# Side-chain changes in a nanobody modelled against a polyhydroxyalkanoic acid system protein

The target was a polyhydroxyalkanoic acid system protein from Pseudobdellovibrionaceae.

Target sequence: MPKFKFDLQAPLDSATAYNKIKTLLSGENDFKKFDPKVSCNFDDPSKKCNIQGSQFKANLAIQPQDSNSSKIAIEVEVPLALSLFKGKIQEAIEKNLKRIL

Starting nanobody, numbered sequentially along the chain: QVQLQESGGGLVQAGGSLRLSCTTSGFTSGPSAISWFRQAPGEEREFVGAILLSDGSTDYADSVKGRFTISRDNAKNTFYLQMNSLKTEDTAVYYCAKLELIEIGGILRLFDYWGQGTQVTVSS

Modelled complex:
């Protein structure tokens, strides 16, 4: 499955950013309603999230940038048939993350 | 509703060329791609290539890169699959599909629409 990577900057320290993302992914969310096989795994010490859906995978790593900012490194894997949609998928991920960060 | 019709299949000798057409109708929202898939008897359907309608970008399976090209005639809502340097392993039913990502309730959802297929047979 093709992979694509991008980063998002957050004006939050890494612990705060990680906890906000974990809360978003751990609660009731629209991903679970549309794909009940979606699972999310968290590694709190490393501040990493692994998301496994029926047709996609995503990995997030929240890395400190400055004492008050973080970089969210995002990797998405999709089927080749969806590879041309990577720009739209990235835009949607960024939009949804920016709402909570 | 979205409807797709393939045409241009047939018998061709190895090393030859063939052009398939896909005529589309109907309207949908969101970003769309026209994709080609193929299926040989007893095999799973295989992605061949696609063109994104928003910017005309293309992508291809490794097995067809450099031999197959997708193009568009905007005036007719027709898409072409130009197949060059055909091999016997290219023998399959070829399907045109429209793939759309639509945001519903803040979530991207994939919709797909398929034609009936057209047979391509490559003889040695």
């Amino acid at each position: 499955m093709p992979k694509f990577k991008f980063d998002l900057q957050a004006p939050l320290d890494s612990a705060t950013a990680y906890n906000k993302i974990k809360t978003l992914l751990s609660g009731e969310n629209d991903f679970k309603k549309f794909d009940p096989k979606v699972s999310c795994n968290f590694d709190d010490p490393s501040k990493k999230c692994n998301i496994q859906g029926s047709q996609f995978k995503a990995n997030l790593a929240i890395q400190p940038q400055d004492s008050n900012s973080s970089k969210i490194a995002i990797e998405v894997e999709v089927p080749l048939a969806l590879s041309l949609f990577k720009g739209k998928i990235q835009e949607a991920i960024e939009k949804n993350l920016k709402r909570i960060l | 509703q979205v409807q797709l019709q393939e045409s241009g299949g047939g018998l061709v000798q190895a090393g030859g060329s063939l052009r398939l057409s896909c005529t589309t109708s109907g309207f949908t929202s969101g970003p769309s791609a026209i994709s080609w898939f193929r299926q040989a008897p007893g095999e799973e359907r295989e992605f061949v290539g696609a063109i994104l309608l928003s910017d005309g970008s293309t992508d291809y399976a490794d097995s067809v890169k450099g031999r197959f090209t997708i193009s568009r005639d905007n005036a007719k809502n027709t898409f072409y699959l130009q197949m060059n340097s055909l091999k016997t392993e290219d023998t399959a039913v070829y399907y045109c599909a429209k793939l759309e990502l639509i945001e519903i309730g803040g979530i991207l959802r994939l919709f797909d629409y398929w034609g009936q297929g057209t047979q391509v047979t490559v003889s040695s």

Every structure and every effect on binding described here was computed, and none was measured.

## P31V

As a result of P31V in CDR1, predicted affinity increased. The proline had rested against target F85 and K88, and valine kept the same partners, so the contacts alone did not explain the gain. A branched nonpolar side chain may have fitted the aromatic ring and the lysine's hydrocarbon stem better, or the loop may have relaxed without proline's constraint. This variant became the parent sequence.

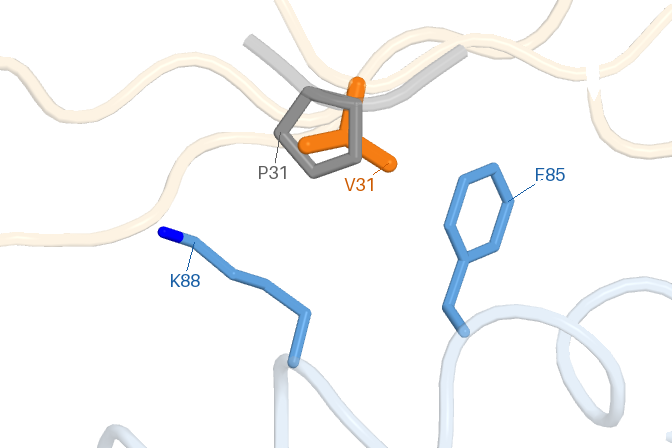
P31V beside target F85 and K88, with the old side chain in gray, the new one in orange and target residues in blue. The close-ups each come from a single predicted structure, whose polar contacts are dashed; the description keeps to bonds found in a majority of the models.

## S32Q and L108F

Applied together, S32Q in CDR1 and L108F in CDR3 were predicted to be detrimental to binding. Position 32 only grazed target F85 with either side chain. L108 had lain against target K88 and A92, whereas phenylalanine retained only A92, and binder L110 picked up contact with target F85. The rigid ring may have suited this helical surface less well than leucine, although its effect was not isolated. Neither mutation was kept.

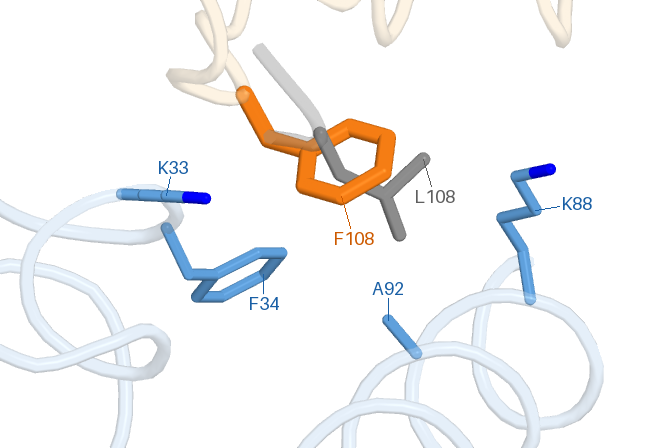
L108F with target K33, F34, K88 and A92.

## I51L and L110Y

With I51L in CDR2 and L110Y in CDR3 installed, the nanobody was modelled as a roughly equivalent binder. Position 51 stayed at the fringe of target L84. Tyrosine at 110 preserved the leucine's contact with target L82 and also reached F34, but the added aromatic contact brought no evident net benefit. The parent sequence was retained.

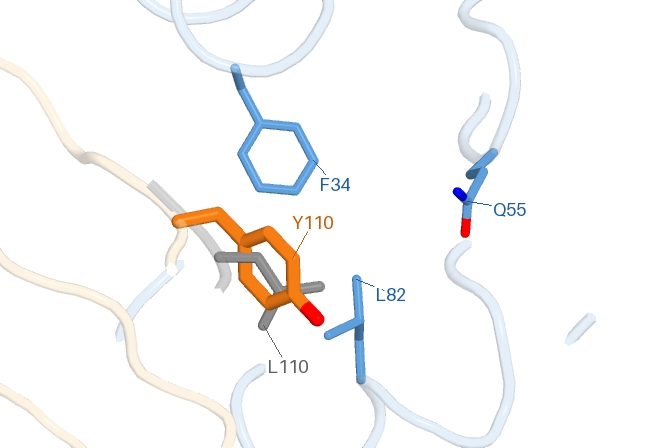
L110Y with target F34, Q55 and L82.

## A33Q

The CDR1 mutation A33Q raised the computed affinity. Alanine had offered only a methyl group to target F85. Glutamine stayed against that ring and added a hydrogen bond to the backbone of target A81. Its length probably allowed it to do both jobs, with the methylene groups covering nonpolar surface while the amide found a polar partner. Q33 joined V31 in the parent sequence.

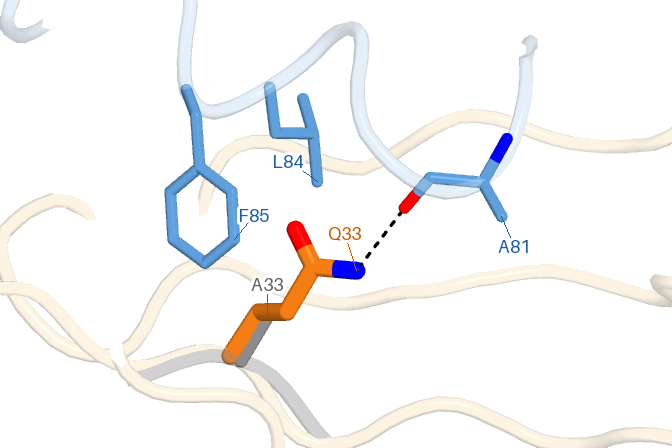
A33Q with target A81, L84 and F85.

## L101V and L108D

The CDR3 pair L101V and L108D was predicted to harm binding. Valine at 101 still met target F85 and K88. Aspartate at 108 formed a salt bridge with target K88 but gave up the leucine's nonpolar contacts with K88, I89 and A92. Elsewhere, binder L52 lost contact with target F85, and binder L110 with target L82. The ion pair apparently could not repay the lost hydrophobic contact, though the shorter valine may have contributed. Both mutations were discarded.

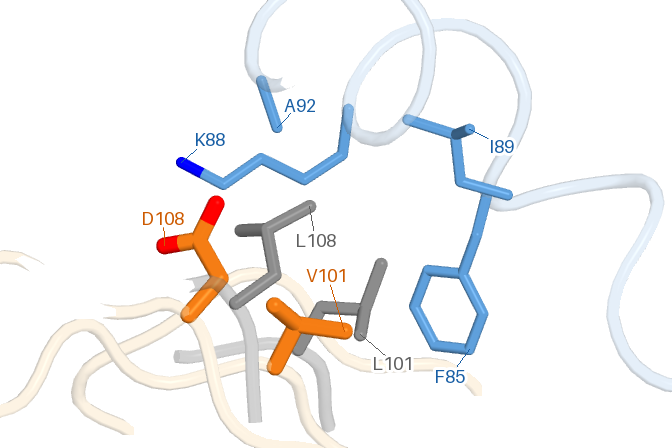
L108D and L101V with target F85, K88, I89 and A92.

## T58L

Carrying T58L in CDR2, the variant was expected to bind about as well as the parent sequence. Threonine and leucine each merely brushed target L84, so the extra hydrocarbon presumably found little to bury itself against. The mutation was not carried forward.

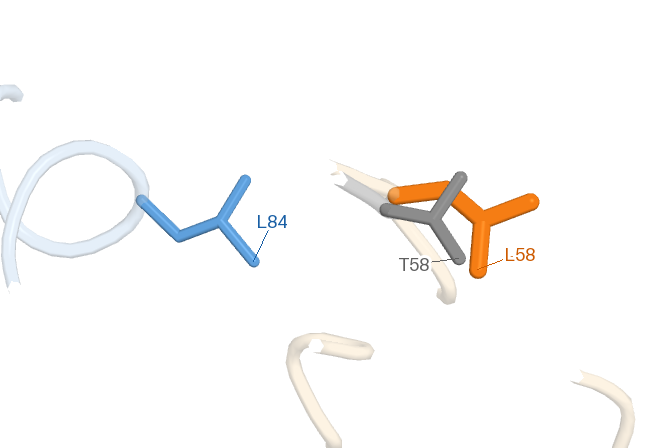
T58L with target L84.

## S29L and D112A

After S29L in CDR1 and D112A in CDR3, predicted affinity held. Neither position made lasting contact with the target before or after mutation, which probably explained why adding a nonpolar group and removing a charge mattered so little. The parent sequence stayed as it was.

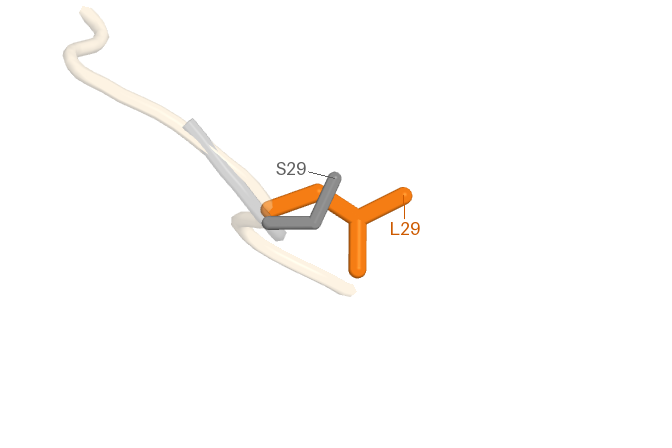
S29L, with no target residue near enough to be drawn.

## I51V

In CDR2, I51V was predicted to be neutral for binding. Like isoleucine, the smaller valine had only marginal contact with target L84, suggesting that the deleted carbon had contributed little to the interface. Isoleucine was retained.

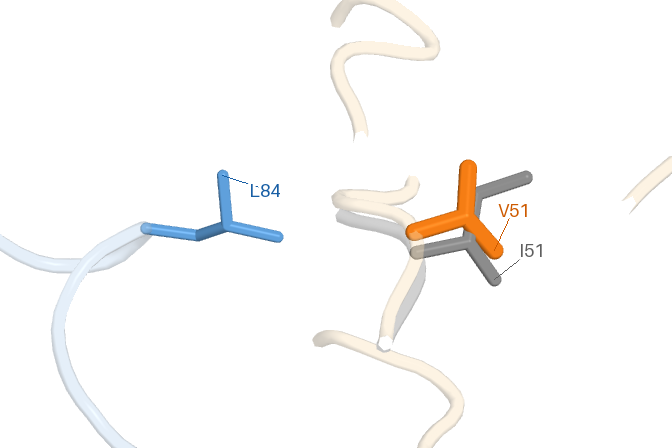
I51V with target L84.

## S57I and E103A

With S57I in CDR2 and E103A in CDR3, the nanobody was modelled as an inferior binder. Position 57 remained peripheral to target L84. E103 had formed salt bridges with target K88 and K95, while alanine had no persistent partner. Loss of the carboxylate between these lysines was the likelier cause, but the paired mutations left that unproven. Neither was adopted.

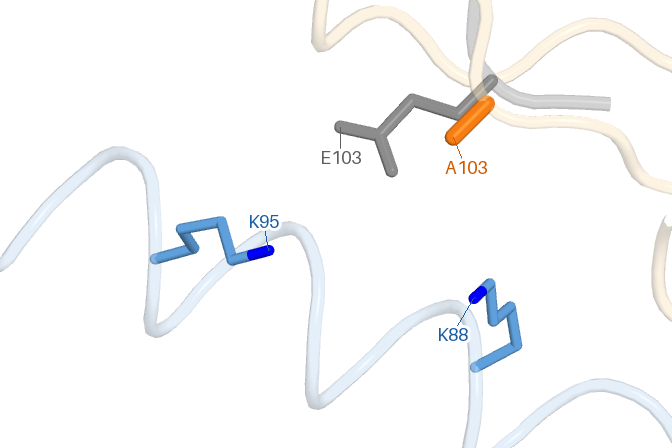
E103A with target K88 and K95.

## L99F

As a result of L99F in CDR3, computed affinity decreased. Leucine had sat against target F85. Phenylalanine touched target L82 as well, and binder L110 gained contact with F85, so lost contacts could not account for the decline. One possibility was that the larger, flatter side chain crowded a site that leucine already filled well. Leucine stayed in the parent sequence.

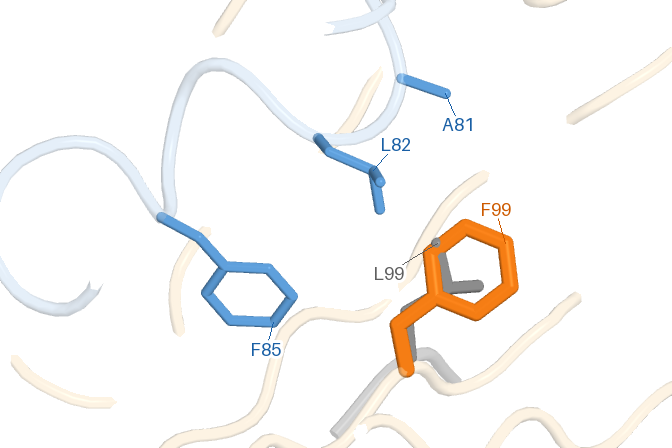
L99F with target A81, L82 and F85.

## I107T

Applied to the parent sequence, I107T in CDR3 was predicted to have little effect on binding. Isoleucine had spanned target D30, K33 and F34. Threonine remained against D30 and K33 and formed a hydrogen bond to D30, but no longer reached F34. The polar gain may have roughly offset the hydrophobic loss. The mutation was set aside.

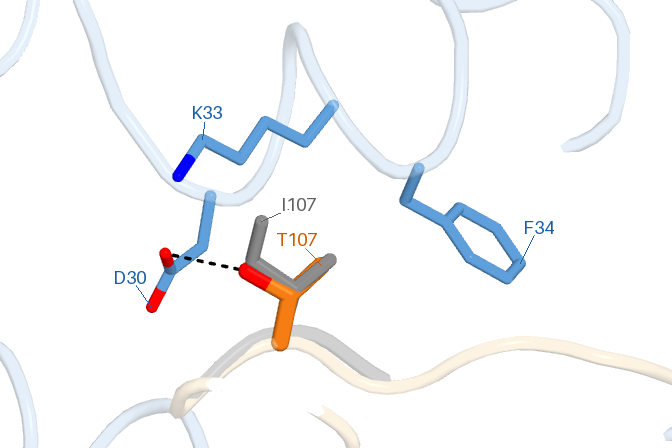
I107T with target D30, K33 and F34.

## I51L

With I51L installed alone, the variant was an equivalent binder in the predictions. This CDR2 residue again only skimmed target L84. Together with the valine result, this suggested that position 51 was indifferent to the exact shape of its aliphatic side chain. The parent sequence was unchanged.

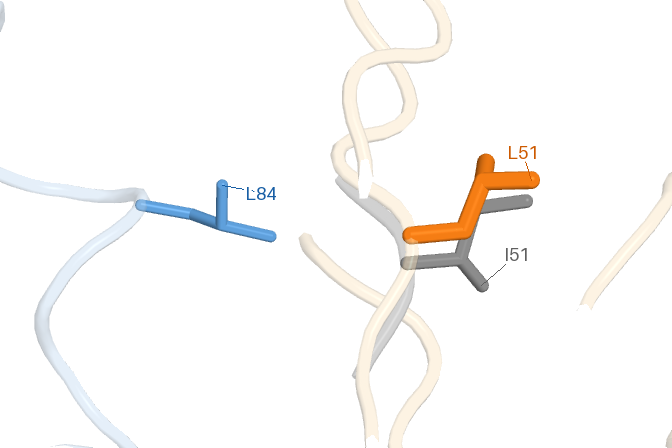
I51L with target L84.

## G106A

Following G106A in CDR3, modelled affinity stayed about level. Glycine had made only glancing contact with target D30 and N96. The alanine's backbone formed a hydrogen bond to N96, and binder I107 gained contact with target F31. The new bond may have been worth little more than the bonds to water that it replaced. Glycine was kept.

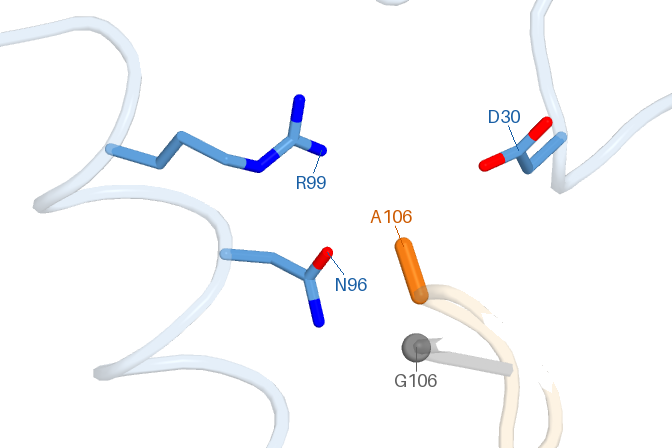
G106A with target D30, N96 and R99.

## S32Y and L101R

The combination of S32Y in CDR1 and L101R in CDR3 was predicted to be severely detrimental to binding. The variant could not be placed reliably on the target, so its contacts were unknown. In the parent sequence, S32 had scarcely reached target F85, while L101 had leaned on F85 and K88. Arginine could have put a positive charge on a nonpolar patch beside a lysine, and tyrosine could have added unwelcome bulk, but both explanations were conjecture. The pair was dropped.

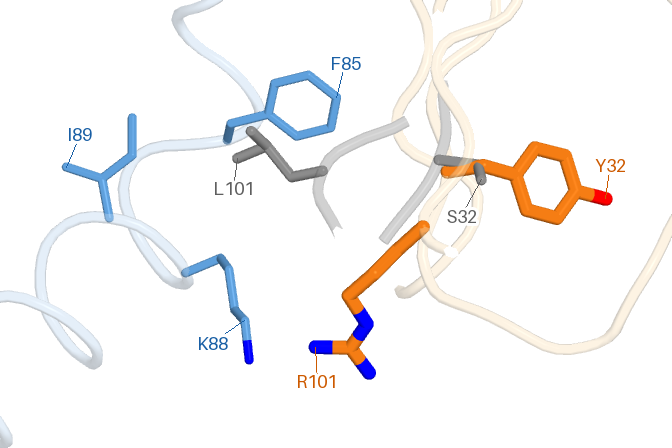
L101R and S32Y laid onto the pose of the parent sequence, with target F85, K88 and I89.

## G106S

Bearing G106S in CDR3, the nanobody was expected to be a comparable binder. Serine, like alanine, replaced glycine's faint contacts with a hydrogen bond from its own backbone to target N96. That bond again appeared insufficient to improve the design, and serine was not retained.

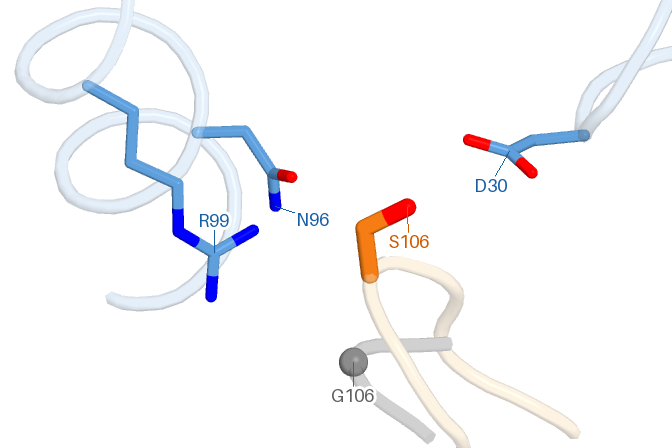
G106S with target D30, N96 and R99.

## L52F and G106P

Predicted affinity fell as a result of L52F in CDR2 and G106P in CDR3. Phenylalanine kept the leucine's partners, target L84 and F85. Proline settled against target D30 and F31, while binder I104 gained contact with target F34, and binder I107 with target F31. These additions did not explain the decline. Crowding at 52 or backbone strain at 106 was plausible, and the variant could not distinguish them. Neither mutation was kept.

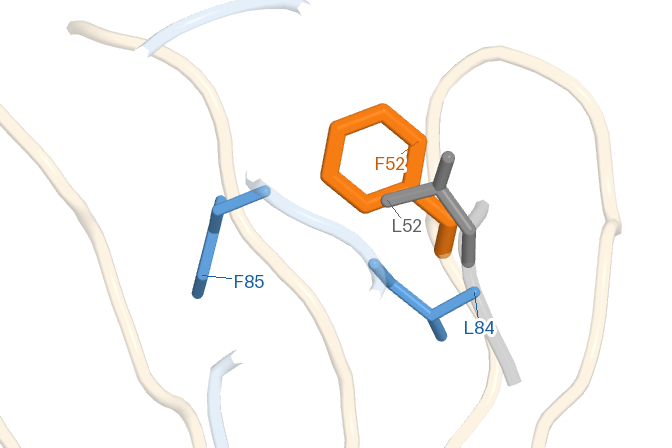
L52F with target L84 and F85.

## L52I and I107K

Together, L52I in CDR2 and I107K in CDR3 were predicted to be strongly detrimental to binding. Isoleucine at 52 still lay against target L84 and F85. Lysine at 107, however, lost the isoleucine's hold on target D30, K33 and F34, leaving only a slight touch on K33. Lost hydrophobic contact and repulsion between the lysines offered a reasonable explanation, although altered branching at 52 may also have mattered. The parent sequence stood.

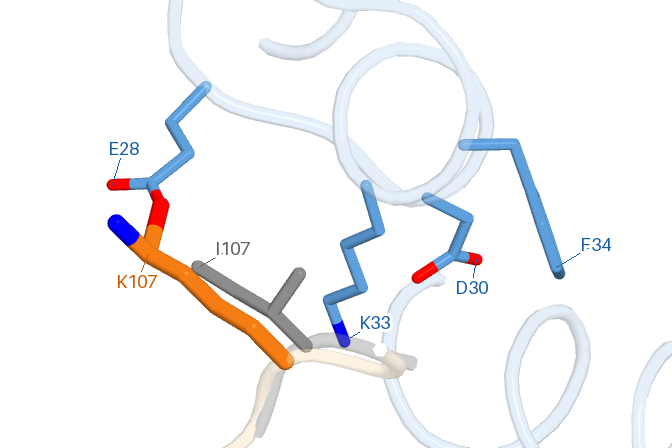
I107K with target E28, D30, K33 and F34.

## D59T and G106R

With D59T in CDR2 and G106R in CDR3 installed, the nanobody was modelled as a superior binder. Threonine gave up the aspartate's hydrogen bond to target S83 but stayed against L84. Arginine formed a backbone hydrogen bond to target N96 and lay along target R99, despite their like charges. Binder I107 also gained contact with target F31.

The N96 bond and F31 contact had both appeared with G106A without benefit. The gain therefore more plausibly came from an uncharged residue beside target L84, or from contact between the arginines, whose flat guanidinium groups can stack. Neither mutation was tested alone, and both were carried forward.

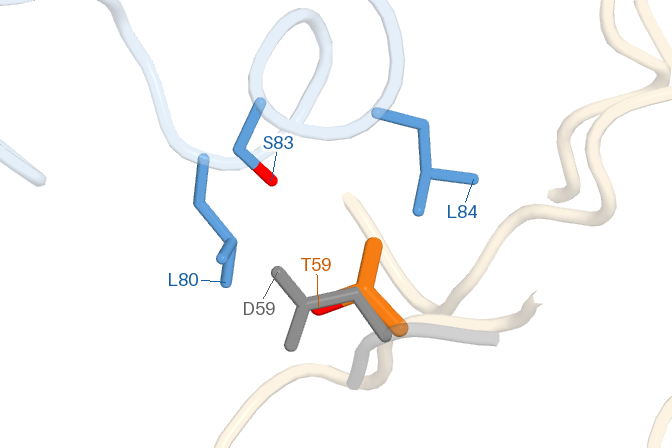
D59T with target L80, S83 and L84.

## The design with P31V, A33Q, D59T and G106R

The best design overall combined these four mutations. It was predicted to bind far better than the starting nanobody, with moderate confidence in the modelled interface.

Final sequence: QVQLQESGGGLVQAGGSLRLSCTTSGFTSGVSQISWFRQAPGEEREFVGAILLSDGSTTYADSVKGRFTISRDNAKNTFYLQMNSLKTEDTAVYYCAKLELIEIGRILRLFDYWGQGTQVTVSS

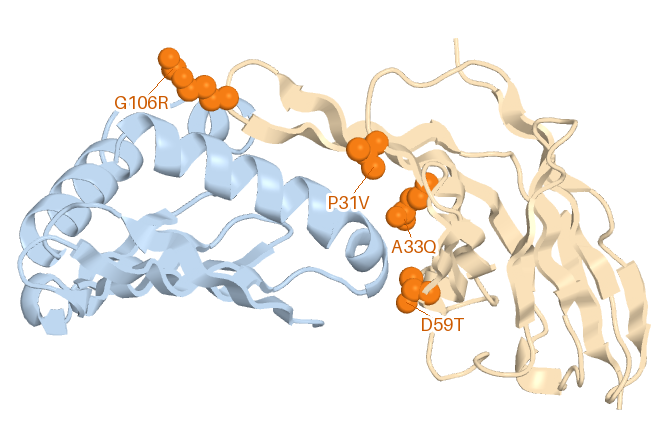
The whole final complex, with the target in pale blue, the binder in pale orange and the side chains that differ from the start as orange spheres.

## What the predictions favored

The predictions favored moderately sized side chains around target F85: valine at binder position 31, leucine at 52, 99 and 101, and a glutamine at 33 that also reached the backbone of target A81. Nearby, binder T59 met target L84, and binder L110 met target L82. Framework residues F37 and F47, which were never varied, covered the target's L80 and A81 patch.

Along CDR3, the preferred arrangement placed an aliphatic L108 against target K88, I89 and A92, and an acidic E103 between target K88 and K95. Binder I107 covered target D30, F31 and F34, with threonine tolerated in its place, and the unvaried binder R109 also met F34. Arginine at 106 was favored in combination with T59, while the substitutions tried at binder positions 29, 51, 58 and 112 made little difference.

The predictions argued most directly against phenylalanine at binder position 99. Less certainly, because the mutations came in pairs, they argued against aromatic bulk at 52 or 108, proline at 106, aspartate at 108 and removal of the acid at 103. The largest predicted losses came in variants that put a positive charge at 101 or 107. Additional contacts were no guarantee of improvement, and the favored designs kept their aliphatic contacts intact while adding polar ones.